Antibody Fv variants against a Streptomyces antitermination regulator

The target was an antitermination regulator from Streptomyces, possibly a single domain of it: MHSSRPQARFVKLSAAADRVSTTLEQAERSGLRRVLTSQAMIHMAEGALIVLGPMPTEDARRALADTARALNAHVHVVAEHVLNLVQGAAVPDSVFDELHRVLTRYRRDVPNDRSG

The starting Fv, numbered sequentially along each chain: VH: QVQLVQSGAEVKKPGASVKVSCKAFGYTFTSHRIHWVRQAPGQGLEWVGWIDPDLGYTNYAQKFQGRVTMTRDTSISTAYMELSRLRSDDTAVYYCARDRSRRLALDIWGQGTMVTVSS VL: DIQMTQSPSSVSASVGDRVTIACRASESIYDALNWYQQRPGKAPQLLIYAASNLQSGVPSRFSGSGSGTDFTLTINSLQPEDFATYYCQQDRKYPTTFGGGTKLEIK

The two are predicted to dock like this:
């Protein structure tokens, strides 16, 4: 992976995923499942960033938005990549690079790691 | 050997569009971003943007946002840059270049494509 | 945008000379600086990345130094093929930007 990802030393978002799964099963009957799934992924990715930064909720939202802008992609796409990263799955190098670049701006005492 | 080969020179009128191609040889096309950099005659280098050929993500310099579109066809290892609503100050040599992955240092360059915009 | 200022804009030198080219960033870019050589009529070629790392295949007479805002490219014992234009590039922030260039001419 060439990735020296910060280790996810906490339980992955399994508890939040369980609550979201239950809500999604209920929404499936109302036809709102697609909207809730996208929102749930965004909120779980924000939660991951809040813990891993650490950072406030507003900064996590802004970080996802900034990354999406840098990739010319929708926020829910970036959220999916964040969730893949924290679960140890691969993401494209450009996604990793842009996430790293954006997150460095939200950490006051972290030296800039050669942004390529 | 590793190389990037670009399409030939173009002469366009103001208001037209141009599409330049960049074919990659000798390396895994999806492992590196392709950047586009232009150079007006007698002038320095100006970054236009990049495309990541893996999933097609892009990043454009704000100056070109709304006028540039970068695409790729992974089946033929080719990247494209299309610039629309051309004006005379778009006259330049347009280079494609590969980065060093994780860095925006450009280690392999195409030969350049001259685009001339004149009335 | 981060402005990159190169000096001098041109320099005349003889084969065998030592030449130093400067590049200054308008804000700290840490070590996120790359150097390129462009011969007349040719595409640029990467010489140095991350301020001081020599790209594979580049002669050891080229070296880079600096950090923060002030960077230098040094060419020891100038060779005939070194007469070209040199550009610095910062890759700290988007858009990545280049210096205006330094033309190295034979005297």
């Amino acid at each position: 992976m060439h990735s020296s990802r910060p280790q996810a030393r906490f339980v992955k978002l399994s508890a939040a995923a369980d609550r979201v799964s239950t809500t999604l099963e209920q929404a499936e009957r109302s036809g709102l499942r697609r909207v809730l799934t996208s929102q749930a992924m965004i909120h779980m990715a924000e939660g991951a960033l809040i813990v891993l930064g650490p950072m406030p909720t507003e900064d996590a939202r802004r970080a996802l938005a900034d990354t999406a802008r840098a990739l010319n992609a929708h926020v829910h796409v970036v959220a999916e990549h964040v969730l893949n990263l924290v679960q140890g799955a691969a993401v494209p190098d450009s996604v990793f690079d842009e996430l790293h670049r954006v997150l460095t701006r939200y950490r006051r005492d972290v030296p800039n790691d050669r942004s390529g | 050997q590793v190389q990037l080969v670009q399409s030939g020179a173009e002469v366009k009128k103001p208001g037209a569009s141009v599409k330049v191609s960049c074919k990659a040889f000798g390396y895994t096309f999806t492992s590196h971003r392709i950047h586009w950099v232009r150079q007006a005659p007698g002038q320095g280098l100006e970054w236009v943007g990049w495309i990541d050929p893996d999933l097609g993500y892009t990043n454009y310099a704000q100056k070109f946002q709304g006028r540039v579109t970068m695409t790729r066809d992974t089946s033929i290892s080719t990247a494209y840059m299309e610039l629309s609503r051309l004006r005379s100050d778009d006259t330049a040599v347009y280079y494609c270049a590969r980065d060093r992955s994780r860095r925006l240092a450009l280690d392999i360059w195409g030969q350049g494509t001259m685009v001339t915009v004149s009335s | 945008d981060i402005q990159m200022t190169q000096s001098p804009s041109s320099v005349s030198a003889s084969v065998g000379d030592r030449v130093t080219i400067a590049c200054r960033a308008s804000e700290s870019i840490y070590d996120a600086l790359n150097w390129y050589q462009q011969r007349p009529g040719k595409a640029p070629q990467l010489l140095i990345y991350a301020a001081s790392n020599l790209q594979s295949g580049v002669p050891s007479r080229f070296s880079g130094s600096g950090s923060g805002t002030d960077f230098t490219l040094t060419i020891n014992s100038l060779q005939p093929e070194d007469f070209a234009t040199y550009y610095c590039q910062q890759d700290r922030k988007y858009p990545t930007t280049f210096g205006g260039g330094t033309k190295l001419e034979i005297k």

All structures and binding outcomes described here were computed predictions, not measurements.

Round 1 made VH R103G + VL Y94H in the starting design. VH R103 had rested against target G116, while VL Y94 lay against target E98 and R101 and hydrogen-bonded to E98. The variant scored below the start and was dropped. It could not be placed reliably on the target, but histidine may have been too small to fill the tyrosine's role.

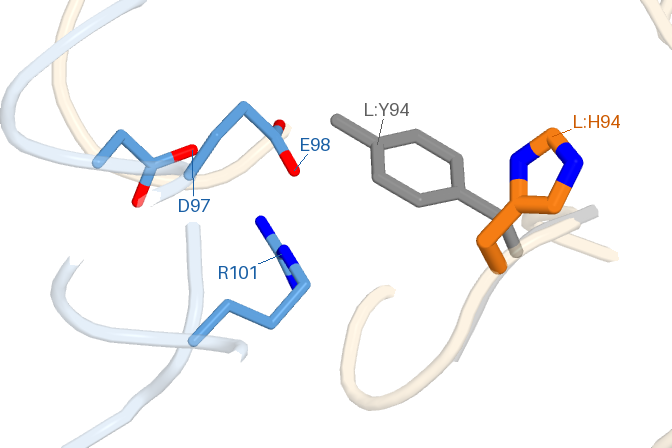
VL Y94H laid onto the earlier pose, with the old side chain gray, the new one orange and target D97, E98 and R101 blue. Here and below, any dashes link polar atoms that lie close in one sampled model; a bond that most other predictions lack is treated as absent in the text.

Round 2 tried VH R102Y + VL D91W. The arginine had touched target F96, and the aspartate had a backbone hydrogen bond with target R101. Predicted binding was worse, so the start remained the incumbent. No dependable pose emerged. The new aromatic rings may have crowded this stretch of helix, though neither mutation was tested alone.

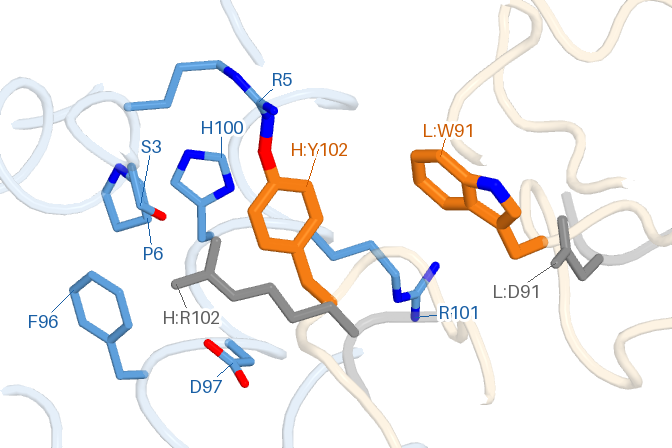
VH R102Y + VL D91W near target F96, D97, H100 and R101.

Round 3 introduced VH D54Y+T58F in CDR-H2, where D54 had only grazed target P92 and T58 had hydrogen-bonded to target N72. This pair scored above the incumbent and replaced it. VH Y54 now lay against P92 and VH F58 against N72, suggesting that these target loop residues suited broad rings, although either mutation could have supplied the gain. Elsewhere, VH L104 met target R101, VH S101 lost its hydrogen bond to target D93, and VL R92 came near the like-charged target R105.

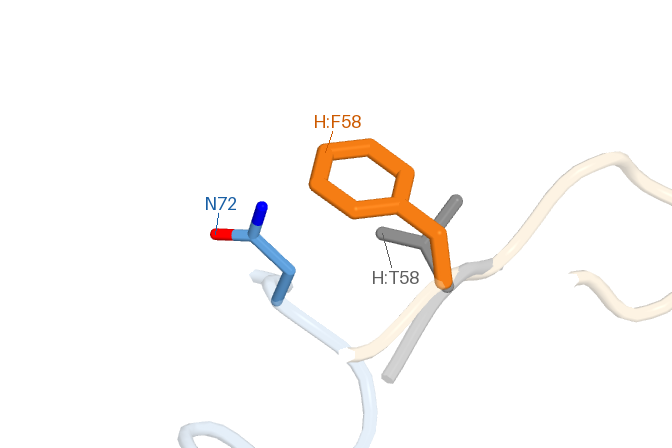
VH T58F beside target N72.

Round 4 reversed a charge in CDR-L3 with VL K93D. The lysine had made only glancing contact with target R105. By the model, the variant was more likely to bind, and it became the incumbent. The aspartate formed a salt bridge with R105, so the likely reason was that attraction replaced repulsion. Against target R101, VL Y94 gained packing as VH L104 lost it.

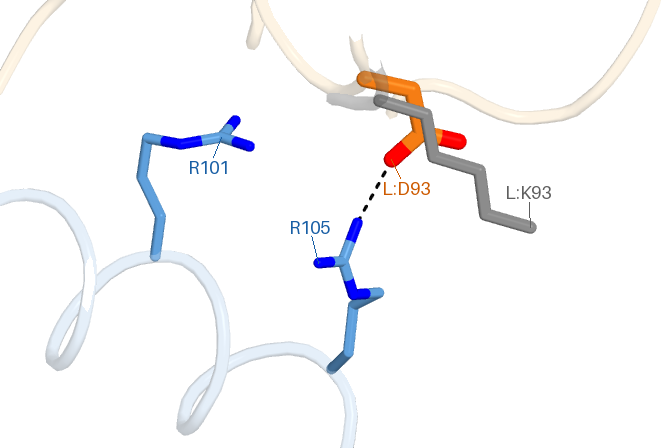
VL K93D with target R101 and R105.

Round 5 tested VL Y30S, at a CDR-L1 position with no consistent target contact. It scored about level with the incumbent and was not kept. Serine found no partner either, which probably explained why removing the ring mattered little.

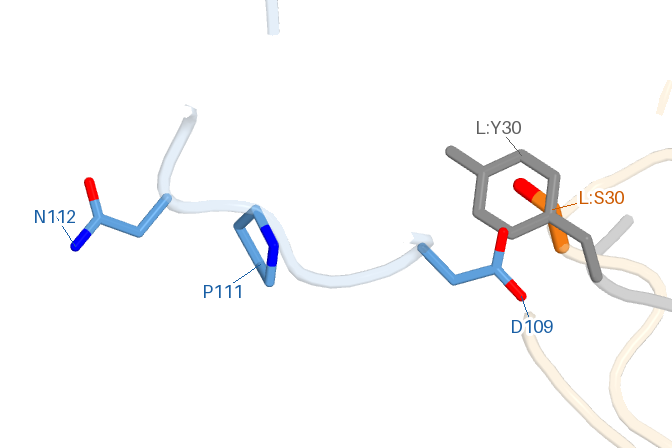
VL Y30S with target D109, P111 and N112.

Round 6 made VH R103K in CDR-H3, where the arginine by then had no lasting contact with the target. Predicted binding was essentially unchanged, and the incumbent stayed. Lysine kept the positive charge and was equally unengaged.

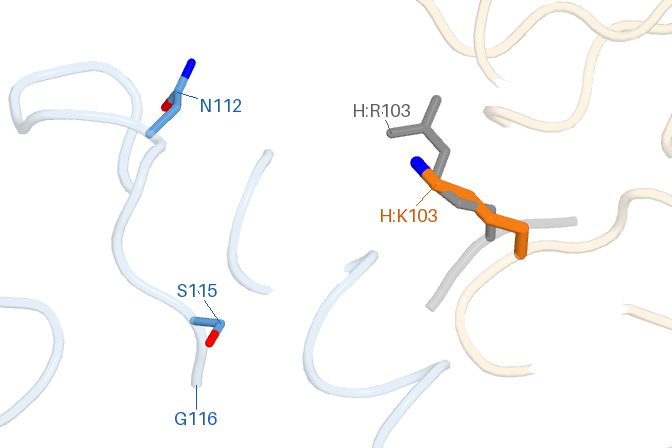
VH R103K with target N112, S115 and G116.

Round 7 brought in VL Y94D. The tyrosine had nestled against target A70, E98 and R101, with a hydrogen bond to E98. The variant scored far below the incumbent and was discarded. Its position on the target was uncertain, but aspartate presumably gave up the ring's packing while putting a negative charge beside E98.

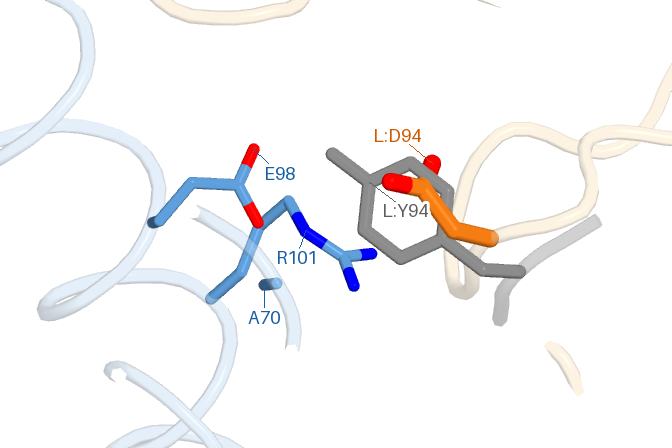
VL Y94D laid onto the earlier pose, with target A70, E98 and R101.

Round 8 combined VH Y57F+F58T. Y57 had covered target L71, A73 and V95 and hydrogen-bonded to target H81, while F58 leaned on target N72. The pair was predicted to bind worse and was set aside. VH F57 kept the hydrophobic contacts and added target V77, but had no hydroxyl for H81. VH T58 hydrogen-bonded to N72 and, backbone to backbone, to L71. Among other shifts, VL Y94 left target A70. The missing hydroxyl, the missing ring at VH 58, or both may have outweighed the new contacts.

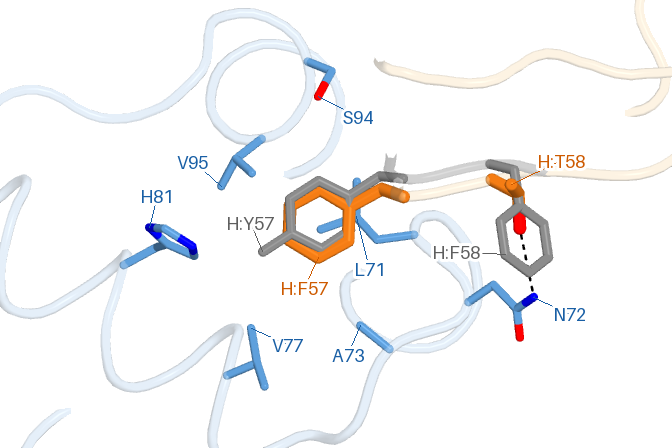
VH Y57F+F58T among target L71, N72, A73, V77, H81 and V95.

Round 9 paired VH R33N + VL Y30L. In CDR-H1, R33 had touched target S94 and formed salt bridges with target D97 and E98, whereas VL Y30 had no regular partner. The model rated this variant far less likely to bind, and the incumbent stood. There was no reliable pose to inspect. Since VL 30 had tolerated serine, losing the positive charge opposite the acidic patch was the likelier cause.

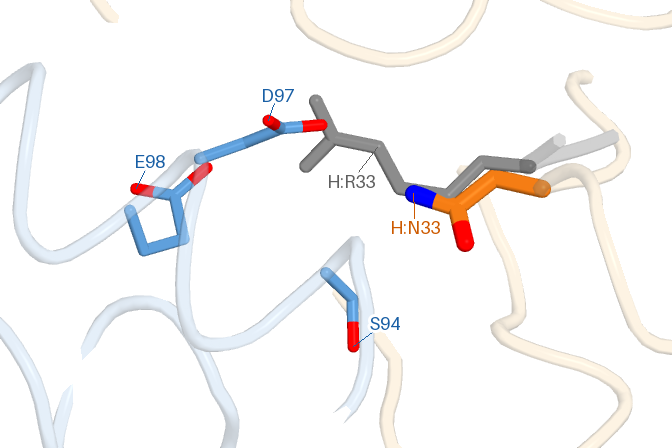
VH R33N with target S94, D97 and E98.

Round 10 applied VH W50N+Y57V in CDR-H2. W50 had lain against target E98, and Y57 had spanned target L71, A73 and V95 while bonding to H81. Predicted binding was far worse, and neither mutation was retained. The model settled on no clear arrangement. The smaller side chains probably left gaps over the target helices, though their separate costs were unknown.

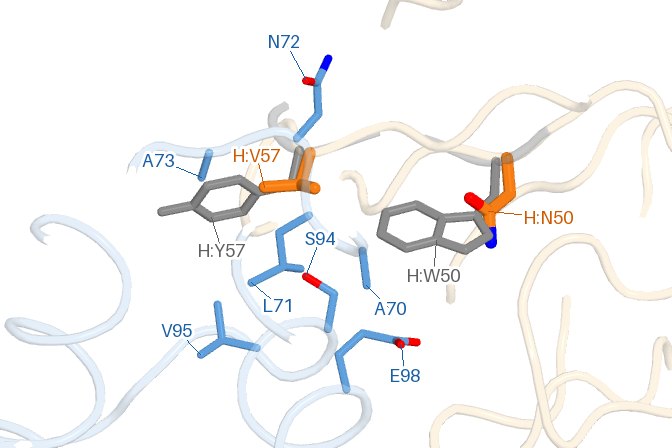
VH W50N+Y57V laid onto the earlier pose, with target L71, A73, V95 and E98.

Round 11 tried VH R102W + VL Y94Q. VH R102 had contacted target F96 and made a backbone hydrogen bond with target D97, and VL Y94 had occupied its site among target A70, E98 and R101. The result scored far below the incumbent, which was kept. No trustworthy pose was available. Losing the tyrosine again offered a plausible explanation, but the bulky tryptophan could have contributed.

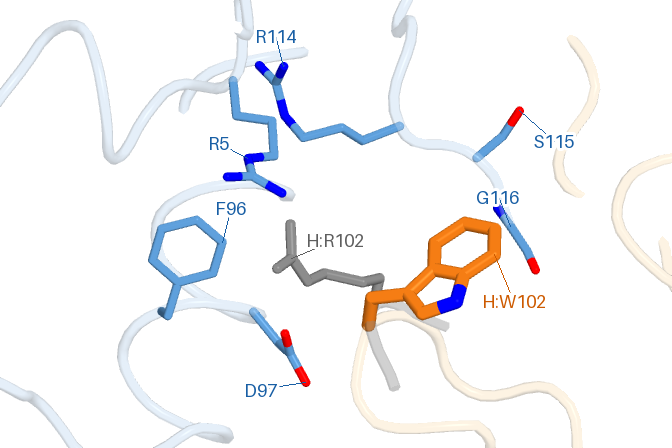
VH R102W laid onto the earlier pose, with target R5, F96, D97 and R114.

Round 12 made VH L55A+D99H. L55 in CDR-H2 had rested on target P92, and D99 in CDR-H3 had no persistent target contact. The variant was predicted to bind far better and became the incumbent. VH A55 still touched P92, VH H99 remained without a target partner, and VH R33 gained packing against target E98. These contacts did not explain so large a gain. Removing an acid might have freed VH R33 to engage the target, or alanine might have eased the fit at P92, but the mutations were never separated.

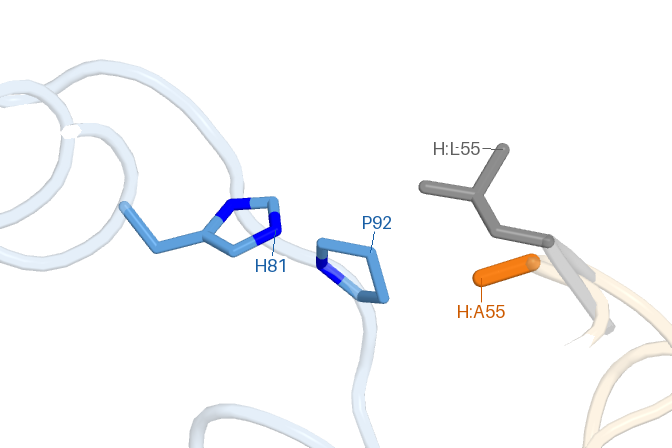
VH L55A with target H81 and P92.

Round 13 tested VH D52E+Y57F. D52 had touched and hydrogen-bonded to target S94, and Y57 still joined its hydrophobic contacts to a bond with target H81. This variant was less likely to bind, by the model, and was dropped. Both new residues kept their packing, with VH F57 also reaching target V77, but both hydrogen bonds vanished. That loss probably cost more than a new salt bridge between VH R102 and target D97 returned.

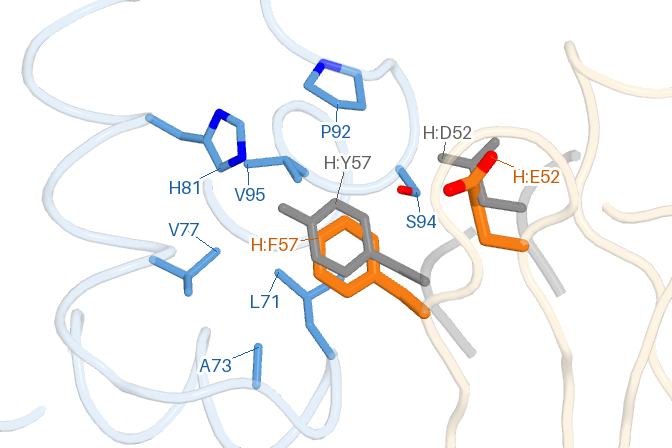
VH D52E+Y57F with target L71, A73, V77, H81, S94 and V95.

Round 14 introduced VH N59W in CDR-H2, where asparagine had hydrogen-bonded to the backbone of target A70. It scored far below the incumbent and was not adopted. Tryptophan kept that bond and added packing on A70, yet VH W50 lost contact with target E98, VH Y57 with target L71, and VL Y94 with target R101. The large ring appeared to wedge its neighbors away from the surface.

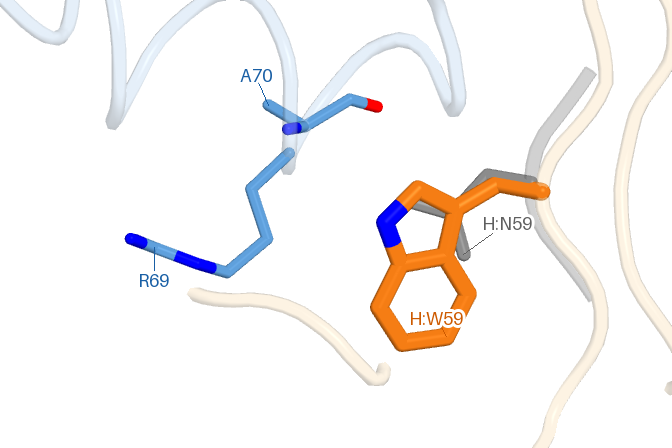
VH N59W with target R69 and A70, the old binder laid onto the new pose.

Round 15 added a hydroxyl through VH F58Y, where phenylalanine had sat against target N72. The variant was about as likely to bind, by the model, so the incumbent remained. Tyrosine kept the packing and hydrogen-bonded to N72, while VH N59 gained packing on target A70. The extra bond may simply have replaced one with water.

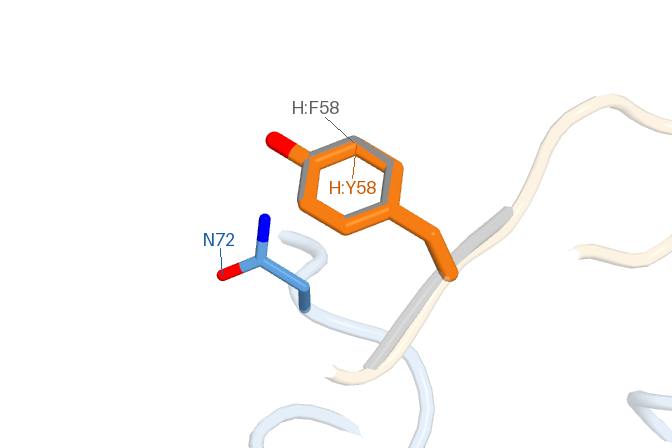
VH F58Y beside target N72, the old binder laid onto the new pose.

The best design came from round 12 and carried VH D54Y+L55A+T58F+D99H and VL K93D. It scored far above the start, with moderate confidence in its predicted interface.

Its sequence: VH: QVQLVQSGAEVKKPGASVKVSCKAFGYTFTSHRIHWVRQAPGQGLEWVGWIDPYAGYFNYAQKFQGRVTMTRDTSISTAYMELSRLRSDDTAVYYCARHRSRRLALDIWGQGTMVTVSS VL: DIQMTQSPSSVSASVGDRVTIACRASESIYDALNWYQQRPGKAPQLLIYAASNLQSGVPSRFSGSGSGTDFTLTINSLQPEDFATYYCQQDRDYPTTFGGGTKLEIK

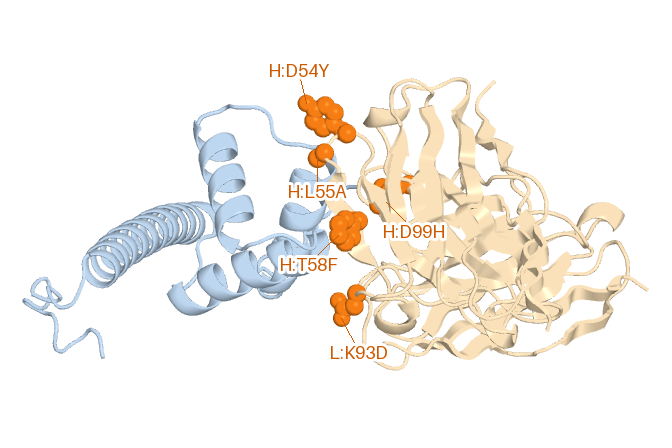
The whole final complex, with the target pale blue, the binder pale orange and side chains that differ from the start as orange spheres.

The predictions favored an interface built around the target helix bearing S94, E98 and R105: a positive arginine at VH 33, tryptophan at VH 50 and tyrosine at VL 94 around E98, with an acid at VL 93 facing R105. They also favored tyrosine at VH 57, covering target L71, A73 and V95 while bonding to H81, and compact hydrogen-bonding residues at VH 52 and 59. Rings at VH 54 and 58, alanine at VH 55 and histidine at VH 99 were preferred as pairs. Single mutations gave the clearest support for VL D93, VL Y94 and VH N59, while VL 30 and VH 103 tolerated the changes tried there alone. The predictions argued against like charges opposite target E98 or R105, bulk at VH 59, shrinking the central aromatics, and giving up the hydrogen bonds to target H81 and S94.